The target is phosphoglycolate phosphatase from Acidobacteriota: MPLCFDLDGTLGSFGGGYLLLRETLAEAWGSPVERADLESCAGSTDWEIVDELHRARFGRGLGENDYAAFESACLAKFERTFHPEGRAPLPHAGLIEGLRLLLDRGHELWLVSGNTPKVLDFKAEALKLDPRIHRLGSLPHHDRAGLIRHALERGPAPDLYAGDRPHDRDAAAQAGVPFLAVGDAVPGPHPILAPHAEAEALVETIERLLHGWRPSPTAS

The starting design is a 90-residue minibinder: MLSVERLFEKNGMDAELRLAGEKNGAVVFTNVPEEAAKKIRALGLKLAMYFQEPGTGNYFLSMEKMPLEELEKYEKKLKEALKILEEAKQ

A model of the two together, with the target as the first chain:
């Protein structure tokens, strides 16, 4: 049963990421893209946001070649910004180690993210996430719930989706999966795990929610 | 022995100080009825985990792991949390 996780705000942060997205679009389209333009979008994935803004500016939907060009340009900006002598990402180190512990305990893990696939790969590598974790980025014509459901089509329904924003909870509900909130930004009655929680806290939270918590397994 | 360690010497399986190494720990509350869990959360303890367990309807709460000296700053709130838990089990 797969456990699905968002990346940004859940496993770590890449400060200034929305600025890089805005700069990428402004350069591609030859005029500024404001923070308010992004904030007015109904969608929360890169495909949705760029498609909505493309429709607003050009009167037609985003083509897949245009999306691929956006992905490549955006990746280049992340690569130039986040490197050893540049800006560092801010990992949730305990949660990242907790994912490794969950994998060692036999759980199947997925990143399900609104980032374009190549930017998601870049971010996962920058946070040093375990390569056994499957990665699903923002596919053309999919909203966040659609990405969660896309992971489901590869096997049994996921046991949960973890995220830090209201759109994560809404996407989990729309996809019919239980939600785990990382941090306090999402109101309502749901499980909560602190973003700076230690690895064992993630394992205990997940396994208690799944009725299967096994304290501190011995080396077996 | 710090005052916070003494607080949890006598508590049963529903409230404990989980030690991590020599100088760190996390306070954990288990089997907490829902209304008690809401009251305990409102105290402003620095929680790492807060959720209703499937099957029982009771809550699991854990503070963040921290140095015992830092945990000592929460002694008054922890005493109130233990009182809330005790009253909920009457």
């Amino acid at each position: 049963m797969p456990l699905c996780f968002d990346l940004d705000g859940t496993l770590g942060s890449f400060g200034g990421g929305y600025l890089l997205l805005r700069e990428t679009l402004a350069e591609a389209w030859g005029s500024p893209v404001e923070r308010a333009d992004l904030e007015s979008c109904a969608g929360s994935t890169d495909w949705e946001i760029v498609d909505e803004l493309h429709r607003a500016r050009f009167g037609r939907g985003l083509g897949e070649n245009d999306y691929a060009a956006f992905e490549s340009a955006c990746l280049a900006k992340f690569e130039r910004t986040f490197h050893p002598e540049g800006r560092a990402p801010l990992p949730h180190a305990g949660l990242i180690e907790g994912l490794r512990l969950l994998l060692d305990r036999g759980h199947e893990l997925w990143l399900v993210s609104g980032n374009t696939p190549k930017v998601l790969d870049f971010k996962a590598e920058a946070l040093k996430l375990d390569p056994r974790i499957h990665r699903l980025g923002s596919l053309p014509h999919h909203d966040r719930a659609g990405l969660i459901r896309h992971a489901l089509e590869r096997g049994p329904a996921p046991d949960l989706y973890a995220g830090d924003r209201p759109h994560d909870r809404d996407a989990a509900a729309q996809a019919g999966v239980p939600f785990l909130a990382v941090g306090d930004a999402v109101p309502g009655p749901h499980p909560i795990l602190a973003p700076h929680a230690e690895a064992e806290a993630l394992v205990e939270t997940i396994e208690r929610l799944l009725h299967g918590w096994r304290p501190s397994p011995t080396a077996s | 022995m710090l005052s916070v360690e003494r607080l949890f010497e006598k508590n049963g399986m529903d409230a404990e100080l989980r030690l991590a190494g020599e100088k760190n720990g996390a306070v954990v509350f288990t089997n907490v009825p829902e209304e008690a869990a809401k009251k305990i959360r409102a105290l402003g303890l620095k929680l790492a985990m807060y959720f209703q367990e499937p099957g029982t309807g009771n809550y699991f709460l854990s503070m963040e792991k921290m140095p015992l000296e830092e945990l000592e700053k929460y002694e008054k709130k922890l005493k109130e949390a233990l009182k809330i838990l005790e009253e909920a089990k009457q």

The site lies near the target's C-terminus, along a loop and the helix that follows it. The binder's third strand pairs with the loop, its Ala48 and Tyr50 making backbone hydrogen bonds to target Ala194 and Ile192. Binder Met49, Phe51 and Phe60 rest against the helix, while salt bridges reach target Asp184, Glu198, Glu204 and Arg208.

All structures and effects here are computed predictions, plausible but untested by experiment. Each mutant is compared with the template, the best design up to that point.

What does p.Arg41Leu do in the binder's second helix? It is predicted to impair binding. Arg41 forms a salt bridge with target Asp184, and with leucine there the binder has no reliable placement on the target. A neutral side chain cannot replace that charge pair, which may explain the loss.

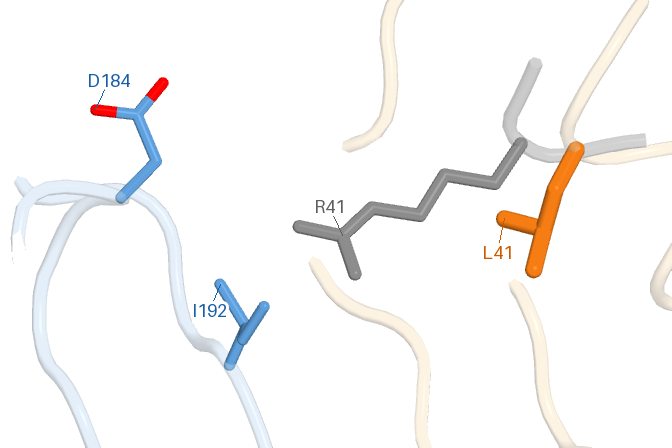
The p.Arg41Leu swap, with the old side chain in gray, the new one in orange, and target Asp184 and Ile192 in blue. Here and below, any dashes link polar atoms that lie close in one sampled model; the description keeps to bonds found in a majority of the models.

How does p.Tyr50Met fare on the third strand? This swap is expected to hurt badly. Tyr50 bonds to target Ile192 through its backbone, which methionine could also do, yet the mutant's position on the target becomes uncertain. That contact does not explain the result, though the ring may help support the strand.

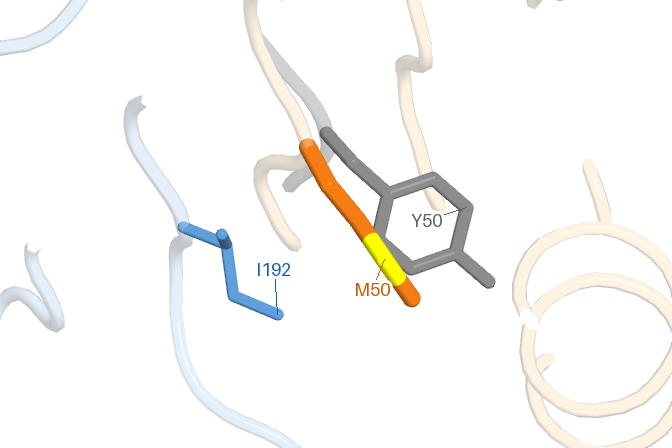
The p.Tyr50Met swap beside target Ile192.

What about its neighbor, with p.Met49Ala? Predicted binding improves greatly, and this mutant becomes the template. Methionine presses on target Ala201, whereas alanine only grazes Ile192, Leu193 and Thr205. Farther away, binder Pro54 shifts from target His211 to Gly212 and Trp213. A likely reading is that space is tight here, and a lone methyl group lets the strand settle more comfortably.

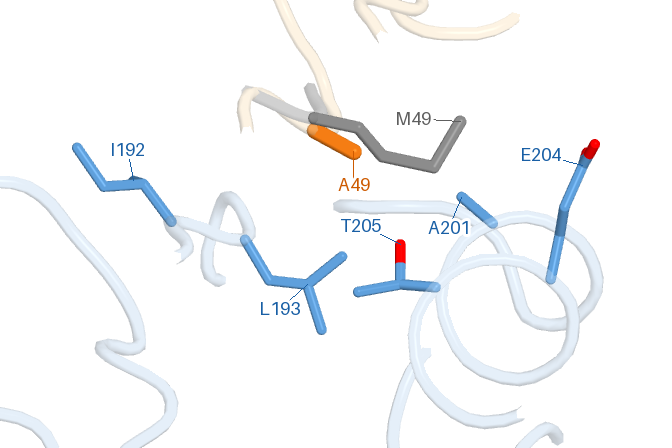
The p.Met49Ala swap among target Ile192, Leu193, Ala201, Glu204 and Thr205.

Does p.Leu19Tyr, on the first strand, make a difference? Predicted binding is essentially unchanged, so the template keeps leucine. Neither side chain makes a lasting contact with the target, which probably leaves the added ring and hydroxyl with little to do.

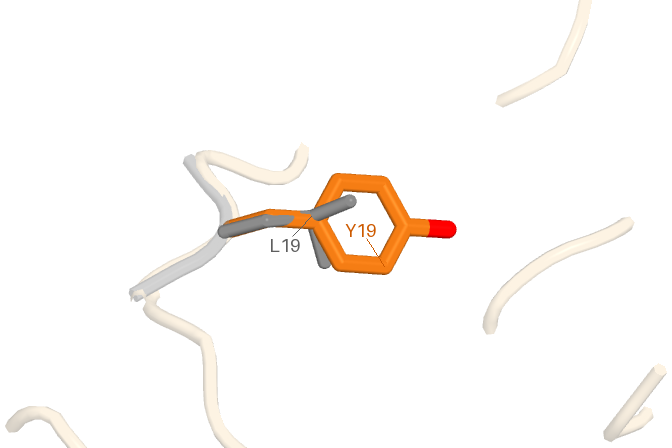
The p.Leu19Tyr swap, with no target residue near enough to draw.

What happens when p.Ala49Ile puts a branched side chain on the third strand? It is predicted to impair binding severely. Isoleucine trades alanine's light contacts with target Ile192, Leu193 and Thr205 for packing against Ala201, just where methionine rests in the starting design. Bulk at this spot seems to hold the two surfaces apart.

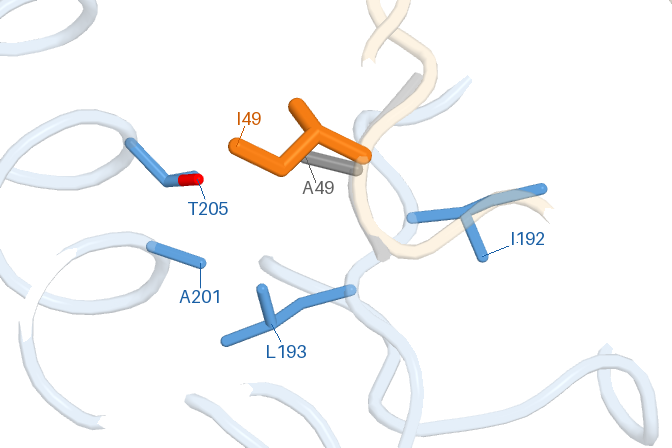
The p.Ala49Ile swap with target Ile192, Leu193, Ala201 and Thr205.

And an aromatic ring at the same position, through p.Ala49Tyr? This too is expected to hurt greatly. Where alanine sits lightly between the target's loop and helix, tyrosine yields no convincing bound arrangement. The ring is presumably too large for the gap.

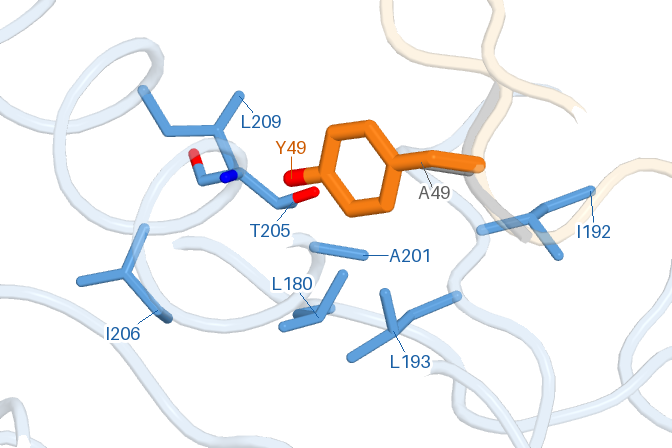
The p.Ala49Tyr mutant laid onto the template's pose, near target residues including Ile192, Leu193, Ala201 and Thr205.

How does the third strand take p.Phe51Trp? The prediction is a steep loss of binding. Phe51 nestles among target Pro191, Thr205, Arg208 and Leu209, while the tryptophan mutant cannot be placed with confidence. This largely nonpolar patch appears to fit a single ring better than a fused pair.

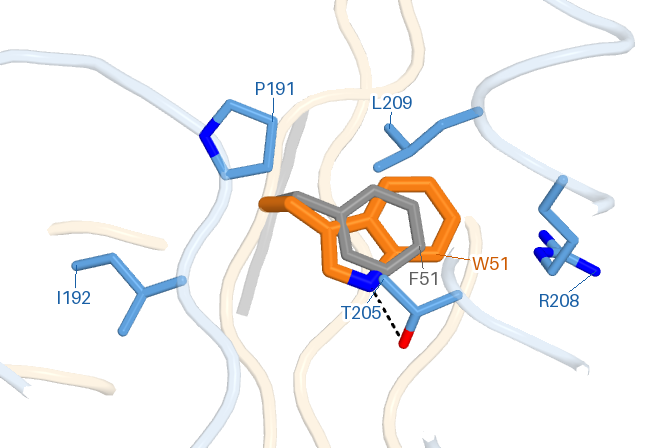
The p.Phe51Trp swap amid target Pro191, Ile192, Thr205, Arg208 and Leu209.

What does the same exchange, p.Phe60Trp, do on the fourth strand? It is predicted to impair binding. Both rings lie against target Glu204 and Arg208, charged residues whose carbon stems offer a surface for packing. The partners stay the same, so the contacts alone do not account for the decline.

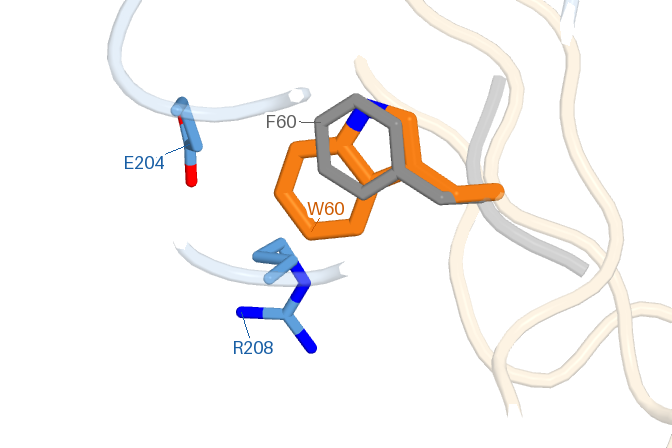
The p.Phe60Trp swap against target Glu204 and Arg208.

What if p.Phe60Glu brings a negative charge there? That is expected to hurt a great deal. Phenylalanine's packing on target Glu204 and Arg208 gives way to a poorly defined complex. Glutamate could in principle pair with Arg208, but it gives up the flat ring and may be repelled by Glu204.

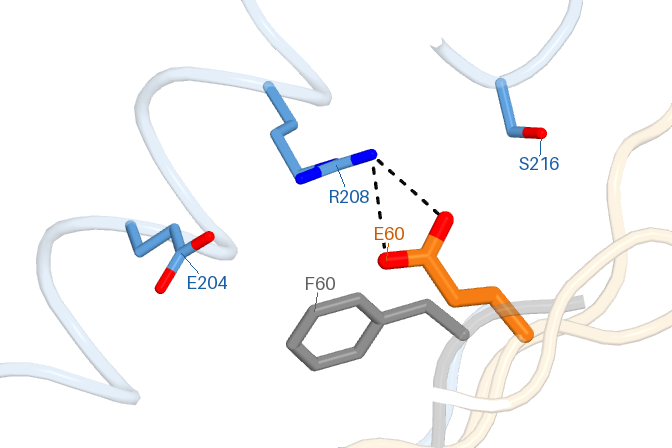
The p.Phe60Glu swap with target Glu204, Arg208 and Ser216.

How does a flexible, nonpolar side chain compare, in p.Phe60Met? It is predicted to impair binding sharply. Methionine still reaches target Glu204 and Arg208, so no lost partner explains this. The position may need the shape and rigidity of a ring as well as its greasiness.

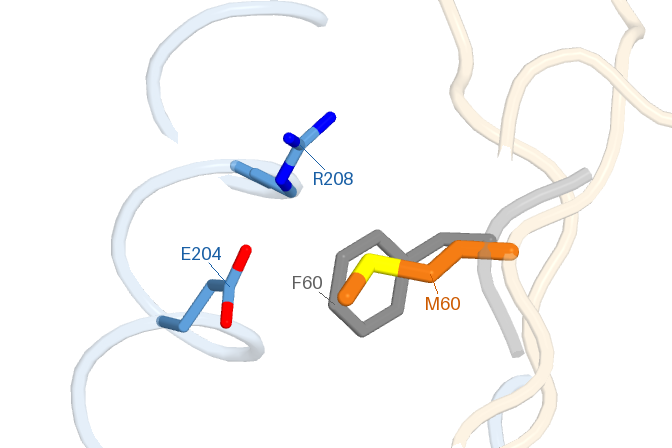
The p.Phe60Met swap next to target Glu204 and Arg208.

What comes of p.Ser62Arg, farther along the fourth strand? It is predicted to improve binding, and it joins Ala49 in the template. Serine has no consistent contact with the target, but arginine forms salt bridges with Glu198 and Glu204 and lies against Ala201. Its long stem and positive tip seem well matched to a small nonpolar spot flanked by acids.

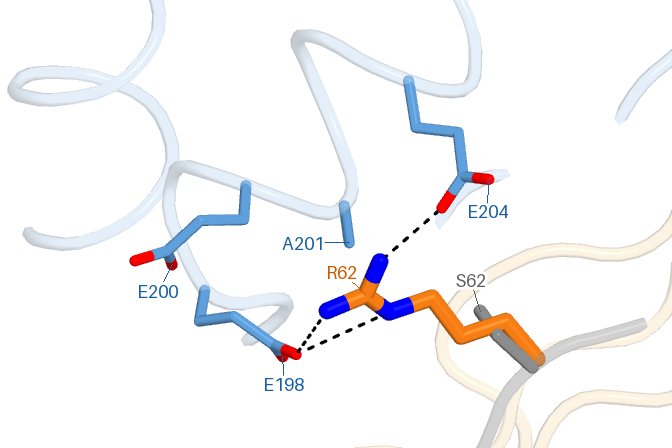
The p.Ser62Arg swap facing target Glu198, Glu200, Ala201 and Glu204.

With Arg62 in place, what does p.Ala49Leu do? It is expected to hurt severely. Alanine's glancing contacts with target Ile192, Leu193 and Thr205 are replaced by no dependable docking at all. Methionine, isoleucine, tyrosine and leucine differ in shape but all fare much worse than alanine, which points to size as the problem.

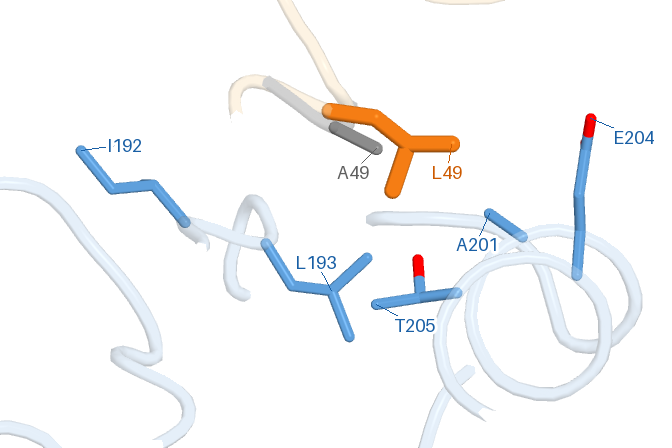
The p.Ala49Leu swap among target Ile192, Leu193, Ala201, Glu204 and Thr205.

How does a positive charge do at binder position 60, with p.Phe60Arg? Binding is predicted to suffer greatly. The ring that covers target Glu204 and Arg208 is gone, and no clear binding mode emerges. Either charge at this position would have a like-charged neighbor, but since neutral methionine also does poorly, the missing ring is the likelier common cause.

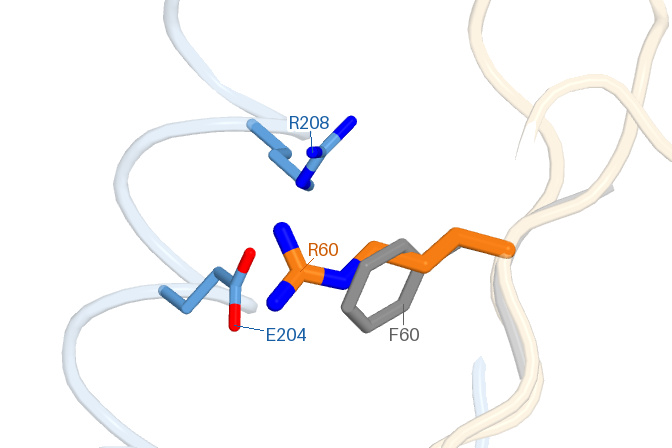
The p.Phe60Arg mutant laid onto the template's pose, beside target Glu204 and Arg208.

What is the effect of p.Ala26His on the second strand? It is expected to help, and it is carried into the template. Histidine, like alanine, only brushes target Glu198, so the local contact offers no explanation.

The changes appear elsewhere. Binder Pro54 leaves target Gly212 and gains both packing and a backbone hydrogen bond with His211. Binder Ala48 and Glu53 stop packing against target Ala197 and Arg208, respectively. The benefit may come from a small shift in how the whole binder sits.

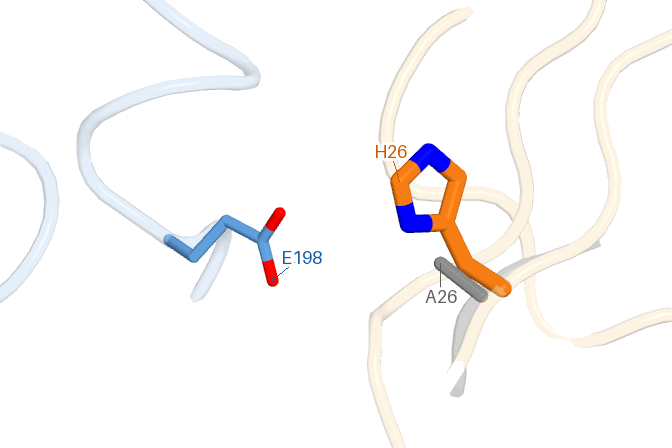
The p.Ala26His swap near target Glu198.

What happens when p.Arg62Phe exchanges a charge for a ring? It is predicted to impair binding heavily, so arginine stays. Phenylalanine rests on target Ala201 and Glu204 but cannot make the salt bridges to Glu198 and Glu204. Binder Pro54 also loses its packing and hydrogen bond with target His211 and lies against Gly212 and Trp213, while binder Ala48 regains target Ala197. Since both serine and phenylalanine trail arginine, charge is probably what counts here.

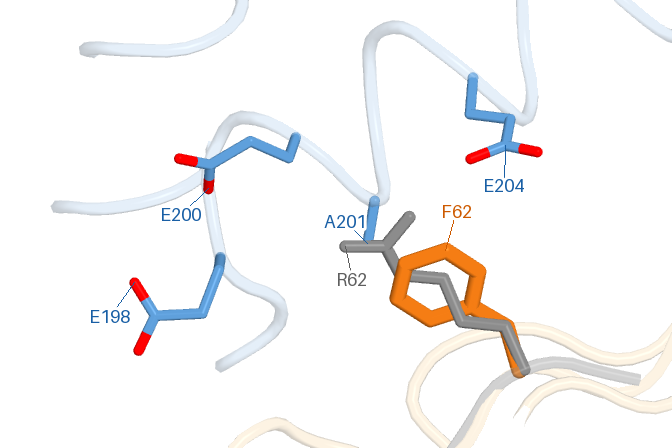
The p.Arg62Phe swap with target Glu198, Glu200, Ala201 and Glu204.

The best design combines p.Met49Ala, p.Ser62Arg and p.Ala26His, and is predicted to bind far better than the starting design: MLSVERLFEKNGMDAELRLAGEKNGHVVFTNVPEEAAKKIRALGLKLAAYFQEPGTGNYFLRMEKMPLEELEKYEKKLKEALKILEEAKQ

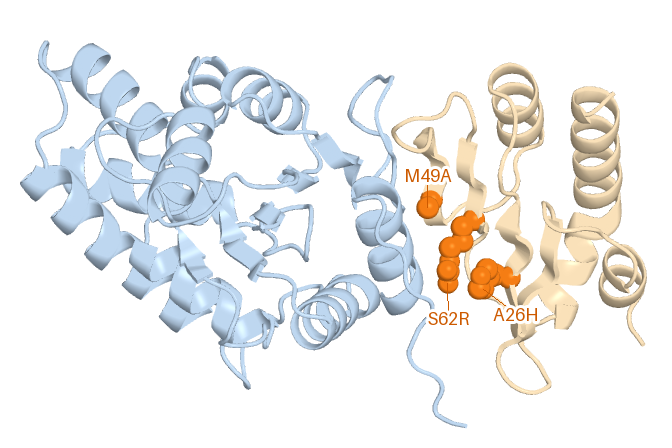
The whole final complex, with the target in pale blue, the binder in pale orange, and the changed side chains His26, Ala49 and Arg62 as orange spheres.

For this target, the predictions favor a binder strand that pairs backbone to backbone with the loop, through binder Ala48 and Tyr50 and target Ala194 and Ile192. Between those binder residues, position 49 does best small, with alanine ahead of every larger side chain tried. Phenylalanine is favored at binder positions 51 and 60, where it covers the target's helix. Position 62 suits a long, positive side chain that reaches target Glu198 and Glu204, and histidine is preferred to alanine at 26, though the reason is unclear.

Around this core, the best design keeps salt bridges from binder Arg18 to target Glu204 and from binder Glu53 to target Arg208, with binder Pro54 against target Leu209 and His211. The predictions argue against bulk at 49, tryptophan at 51 or 60, a charged or flexible replacement for Phe60, methionine in place of Tyr50, and nonpolar substitutes for Arg41 or Arg62.